# Fitting a helical minibinder to a DUF2190 family protein

How does a small helical protein grip a surface that mixes negative charge with scattered nonpolar side chains? That is the problem posed by this site on a DUF2190 family protein from Spongiibacteraceae. Its strands and loops offer carboxylates, backbone groups and small hydrophobic patches, and any polar group that gives up water on binding needs a partner in return.

All structures and binding outcomes here come from computer prediction, not from measurement.

Target sequence, possibly one domain of the protein: MKNYVQKGEAITVTAPADVVAGEGVLLGDGLFGVAVNGALTGAEVTIITEGVFELPADATVAAGDVVEWNTGELLPIDAGVRIGVAVTGHANGLAQVKIG

Starting binder: MSARERLSLLKRAMRKALLGGSDEDAERYAATRREAAENLSGENRAEFERSVAYFEPIAERRREERRRQ

A model of the two together, with the target as the first chain:
Amino acid sequence: MKNYVQKGEAITVTAPADVVAGEGVLLGDGLFGVAVNGALTGAEVTIITEGVFELPADATVAAGDVVEWNTGELLPIDAGVRIGVAVTGHANGLAQVKIG
Amino acid sequence: MSARERLSLLKRAMRKALLGGSDEDAERYAATRREAAENLSGENRAEFERSVAYFEPIAERRREERRRQ
């Protein structure tokens, strides 16, 4: 295929903020992934855009919710953009989310 | 404002301040901790403290990364 570039699960982007490995990264309004490496703003970071991840969650997140990402936390979607679907509800500050 | 909304807003303010890098952010972080101690109890206080425990090592790692540059 002439127009194939790569699988797309792991993508290297310019870090939109200082991040450490394991943090969620939202680039613009459309690309979300989990950082593999730390990076300062403007440096390269590789993000994983597919899979199930355990991330910080608002207490209102329930299994099956469509979720958005707001300042480092999953929330049930309201005014934000969809980044995935909760696999588990909030438990002890965290939820599992399927992204991709 | 409901107790649930207060918790969500305090957690957000805490995360923004704790993960920031300025002296002003450090002051805001301390203020969020005081507000939580004064205004949250029971499971809401425990949820706030779990969020702090989650983000404090991340904030330290961010500071370490900044020092290496």
């Amino acid at each position: 295929m002439k127009n194939y570039v790569q699988k797309g699960e792991a993508i290297t982007v310019t870090a939109p903020a200082d991040v450490v490995a394991g943090e969620g990264v939202l680039l613009g309004d459309g690309l979300f992934g989990v950082a593999v490496n730390g990076a300062l703003t403007g440096a390269e970071v590789t993000i994983i855009t597919e899979g199930v991840f355990e991330l910080p969650a608002d207490a209102t997140v329930a299994a099956g919710d469509v979720v958005e990402w707001n300042t480092g936390e999953l929330l049930p979607i309201d005014a934000g953009v969809r980044i995935g679907v909760a696999v588990t509800g909030h438990a002890n500050g965290l939820a599992q989310v399927k992204i991709g | 404002m409901s107790a649930r909304e207060r918790l969500s807003l305090l957690k957000r303010a805490m995360r923004k301040a704790l993960l920031g890098g300025s002296d002003e952010d450090a002051e805001r972080y301390a203020a969020t901790r005081r507000e939580a101690a004064e205004n949250l109890s029971g499971e809401n206080r425990a949820e706030f403290e779990r969020s702090v425990a989650y983000f404090e090592p991340i904030a330290e790692r961010r500071r370490e990364e900044r020092r290496r540059q």

The 69-residue binder meets the target mainly through helices 1 and 3. Each design is made from, and compared with, the best one so far, called the parent sequence. Mutations always refer to the binder.

## The Thr60 edge and the acidic surface

What happens when R4A shortens a side chain near the start of helix 1?

Result: Predicted binding is stronger. Arg4 lies against the target's Thr60, whereas Ala4 only grazes it. The arginine has no salt bridge here, so its contact may not repay the cost of restraining a long, charged side chain. Alanine also suits a helix. R4A enters the parent sequence.

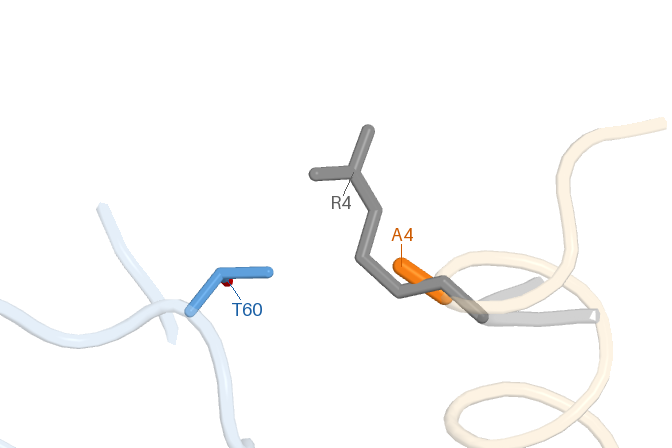
R4A beside target Thr60, with the old side chain in gray, the new one in orange and target residues in blue. These views use one predicted model apiece and draw its polar contacts as dashes; only those that persist from model to model count as bonds in the text.

What does S51K do in helix 3?

Result: It is predicted to impair binding greatly. Ser51 has no steady partner, while Lys51 reaches the target's Pro56 and Gly93, hydrogen-bonds to the Ala57 backbone and forms a salt bridge with Glu73. The binder's Lys11 gains a salt bridge to target Asp58, but Ser8 loses its hydrogen bond to that aspartate, and Arg12 leaves target Asn70. The newcomer may crowd an existing polar network, since binder Lys11 and Arg15 already pair with Glu73. Ser51 stays.

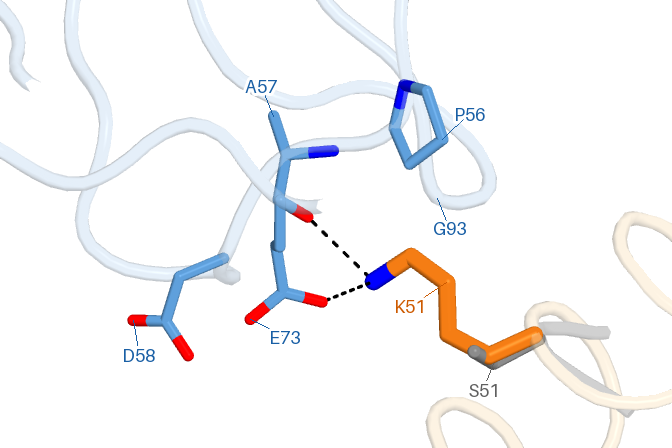
S51K with target Pro56, Ala57, Asp58, Glu73 and Gly93.

How does the binder respond to L19R+R62Q, one mutation in each contacting helix?

Result: Predicted binding is far weaker, and no reliable bound arrangement emerges. Binder Leu19 has no lasting target contact in the parent sequence. Arg62 rests on target Asp18, hydrogen-bonds to its backbone and pairs with Glu23. Neutral glutamine cannot supply that salt bridge, but exchanging leucine for arginine could also disturb the binder's fold. The effects cannot be separated, and neither mutation is kept.

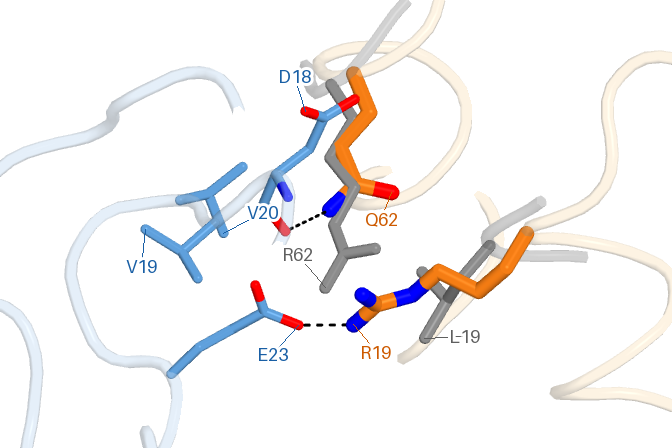
L19R+R62Q, with target Asp18, Val19, Val20 and Glu23 drawn.

What about an aromatic ring in helix 1, through K11F?

Result: Predicted binding falls sharply, leaving the binder's placement uncertain. In the parent sequence, Lys11 donates a hydrogen bond to the backbone of target Ala57 and forms a salt bridge with Glu73. A phenyl ring can do neither and would probably shield these polar groups from water without compensation. Lys11 is retained.

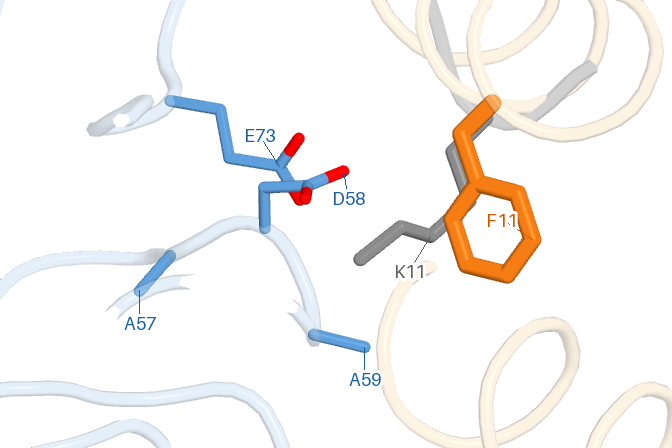
K11F overlaid on the parent pose, near target Ala57, Asp58, Ala59 and Glu73.

## Val20, Leu40 and the Glu73 pocket

What follows from N44D+R61K, both in helix 3?

Result: The pair is predicted to improve binding. Neither Asn44 nor Asp44 has a steady target contact, and Lys61 lies against target Val20 as Arg61 does. Elsewhere, binder Glu47 no longer sits close to target Glu73, and binder Glu65 loosens its contact with target Leu40. Relief of repulsion between the two glutamates could explain the gain, though neither mutation can be credited alone. Both join the parent sequence.

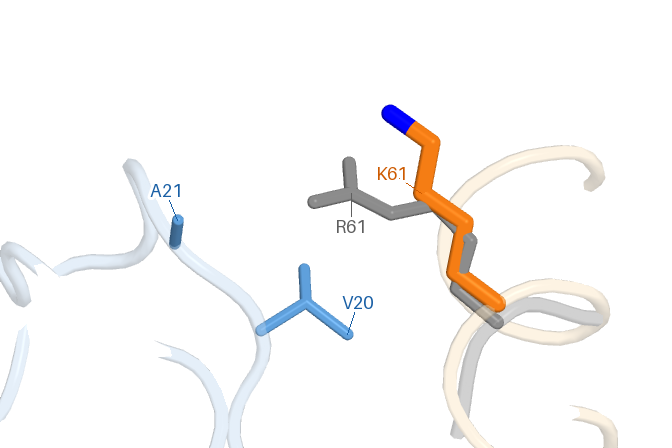
R61K next to target Val20 and Ala21.

How does K11I, a branched aliphatic replacement, compare?

Result: Predicted binding is much weaker, with no dependable docking position. Isoleucine favors nonpolar surroundings and has no side-chain donor or charge to replace the lysine's bonds to target Ala57 and Glu73. Losing those bonds is the likely cause, as with phenylalanine. The parent sequence is unchanged.

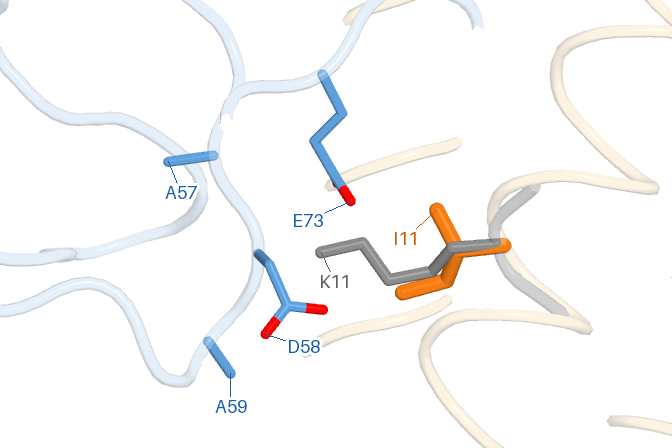
K11I superimposed on the parent pose, with target Ala57, Asp58, Ala59 and Glu73.

What is the effect of E65D, which shortens an acidic side chain late in helix 3?

Result: The model predicts stronger binding. Glu65 and Asp65 both merely brush the target's Leu40, and the other change is that binder Arg12 stops resting on target Thr71. These contacts do not explain the gain. E65D is carried forward.

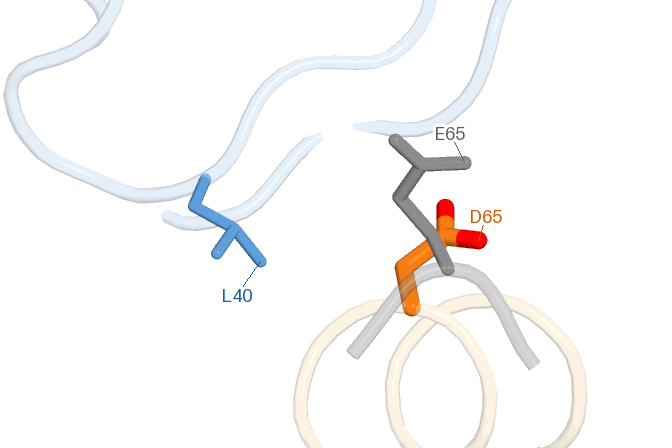
E65D beside target Leu40.

What do K61N+Q69H do at the binder's C-terminal end?

Result: Together they are predicted to impair binding severely, and the complex cannot be modelled with confidence. Lys61 lies along target Val20, while Gln69, in the terminal loop, only skims Leu40. Asparagine lacks lysine's long hydrocarbon stem and is less suited to a helix, which offers one explanation. The histidine may also contribute. Both are set aside.

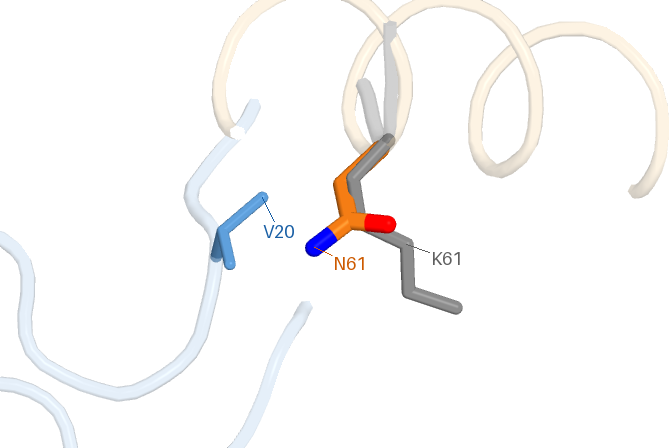
K61N placed on the parent pose beside target Val20.

## The His90 loop and its surroundings

What happens when E47L makes a helix 3 contact nonpolar?

Result: Predicted binding is about the same. Glu47 rests on target His90 and hydrogen-bonds to both that residue and the Gly93 backbone. Leu47 keeps only the packing on His90. Meanwhile, binder Lys11 trades its Ala57 backbone bond for a salt bridge to target Asp58. The glutamate's hydrogen bonds seem dispensable, perhaps because leucine costs less to remove from water. With no clear gain, Glu47 stays.

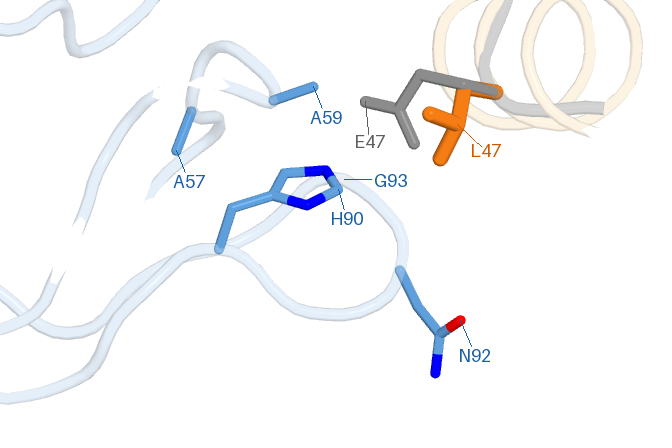
E47L among target Ala57, Ala59, His90, Asn92 and Gly93.

And K11V+E47A, which puts small nonpolar residues at both positions?

Result: Predicted binding drops steeply, and no trustworthy pose is found. Valine cannot make Lys11's bonds to target Ala57 and Glu73, and alanine cannot make Glu47's bonds to His90 and Gly93. The earlier single mutations make the lysine the likelier source of the loss, but alanine may also forfeit packing that leucine preserves. Neither is adopted.

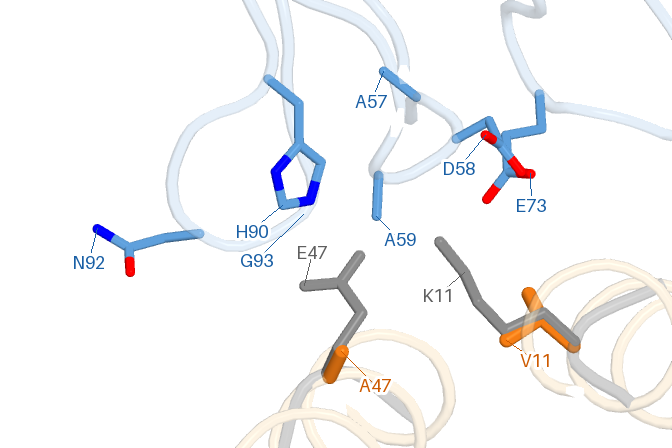
K11V+E47A overlaid on the parent pose, with target Ala57, Asp58, Ala59, Glu73, His90, Asn92 and Gly93.

## From Thr60 to the Pro56 and Val20 patches

What does A4R do, returning the original residue to the present parent sequence?

Result: It is predicted to impair binding. Arg4 again lies against target Thr60, which Ala4 hardly reaches. The comparison thus favors alanine in two different backgrounds, suggesting that this contact costs the arginine more than it yields. Ala4 remains.

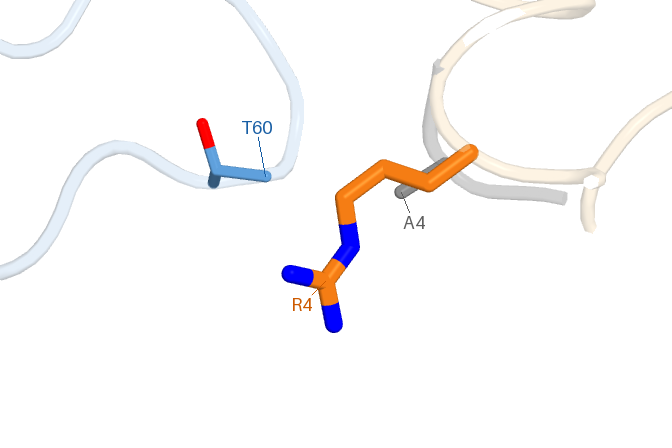
A4R alongside target Thr60.

How does the interface take F55W, a larger ring in helix 3?

Result: Predicted binding is weaker. Phe55 sits on target Pro56. Trp55 keeps that contact and extends to Gly72, while binder Arg12 regains its contact with target Thr71. The extra packing brings no benefit, possibly because the bulkier indole fits less comfortably beside the target's loop. Phe55 is kept.

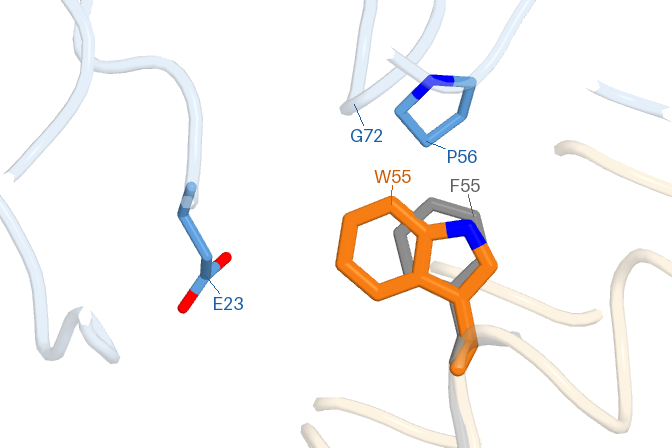
F55W with target Glu23, Pro56 and Gly72.

What comes of I58V+D65N, farther along the same helix?

Result: Binding is predicted to weaken. Ile58 spans target Val20 and Glu23, but the shorter Val58 reaches only Glu23. Asn65 lightly brushes target Val19 and Val20 as well as Leu40, and binder Arg12 again meets target Thr71. Lost hydrophobic cover on Val20 is a plausible cause, although removing the charge at position 65 could matter too. The parent sequence stands.

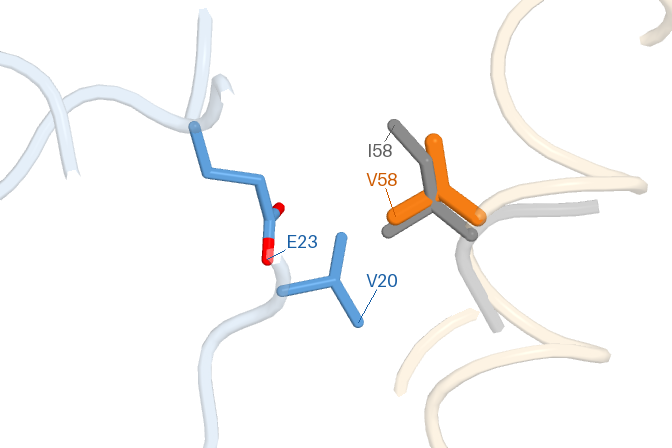
I58V beside target Val20 and Glu23.

What about Y54F, which removes a single hydroxyl from helix 3?

Result: Predicted binding is far weaker. Tyr54 nestles against target Pro56 and Leu94, whereas the binder shifts in the variant and Phe54 has no steady target contact. The hydroxyl may help set the ring's orientation, but it has no identified hydrogen bond to the target, so the contacts leave the shift unexplained. Tyr54 stays.

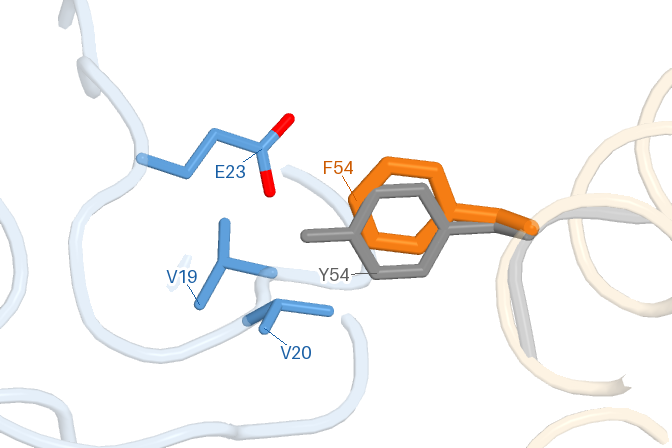
Y54F, with the parent binder laid onto the variant's pose and target Val19, Val20 and Glu23 drawn.

## Helix 1 against Glu73 and Thr71

How does K11H fare, with a polar ring at this position?

Result: Predicted binding is greatly impaired, and the binder has no well-defined placement. Histidine can donate a hydrogen bond, but it is shorter than lysine and mostly uncharged at neutral pH. It probably cannot bridge the target's Ala57 backbone and Glu73. Taken with the nonpolar replacements, this suggests a need for positive charge on a long, flexible side chain. Lys11 remains.

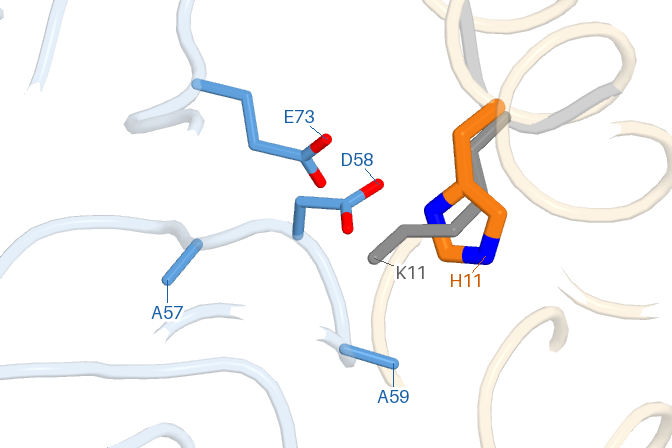
K11H set onto the parent pose near target Ala57, Asp58, Ala59 and Glu73.

What does K16R do, exchanging one basic residue for another in helix 1?

Result: Predicted binding is essentially unchanged. Both residues rest against target Thr71 without forming a salt bridge, so either long side chain appears adequate. The parent sequence keeps Lys16.

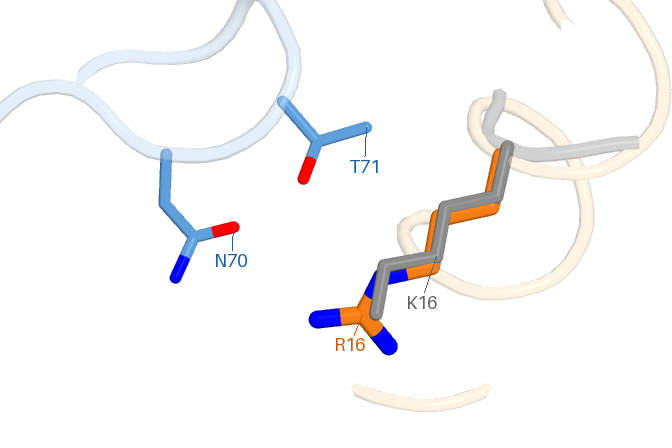
K16R near target Asn70 and Thr71.

## The whole interface

The best design carries R4A+N44D+R61K+E65D. Its predicted binding is far stronger than that of the starting binder, and its interface is modelled with confidence.

Final binder: MSAAERLSLLKRAMRKALLGGSDEDAERYAATRREAAENLSGEDRAEFERSVAYFEPIAEKRREDRRRQ

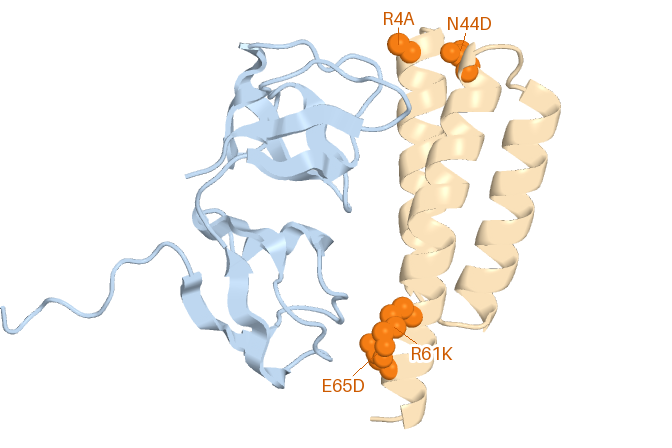
The final complex, with the target in pale blue, the binder in pale orange and side chains that differ from the start as orange spheres.

So what does this target want from a binder? The predictions favor well-placed positive charges facing its acidic groups. The clearest case is binder Lys11, linking target Glu73 to the Ala57 backbone. Binder Arg15 also engages Glu73 and the backbone of Asn70 and Thr71, while Ser8 hydrogen-bonds to Asp58. Farther along the site, binder Arg62 and Arg66 pair with target Glu23 and Asp18, respectively. These four supporting residues are not tested individually.

For packing, the predictions favor binder Tyr54 on target Pro56 and Leu94, and Phe55 on Pro56. Ile58 and a long side chain at position 61 cover target Val20, though the evidence for them comes from paired mutations. Binder position 47 accepts glutamate or leucine, and position 16 lysine or arginine. Alanine is preferred at position 4 and aspartate at 65.

The changes to avoid, by these predictions, are nonpolar residues or histidine at position 11, phenylalanine at 54, tryptophan at 55, lysine at 51 and arginine at 4. The last three all add contacts yet weaken predicted binding, so a new contact is best judged by how well it fits with those already there.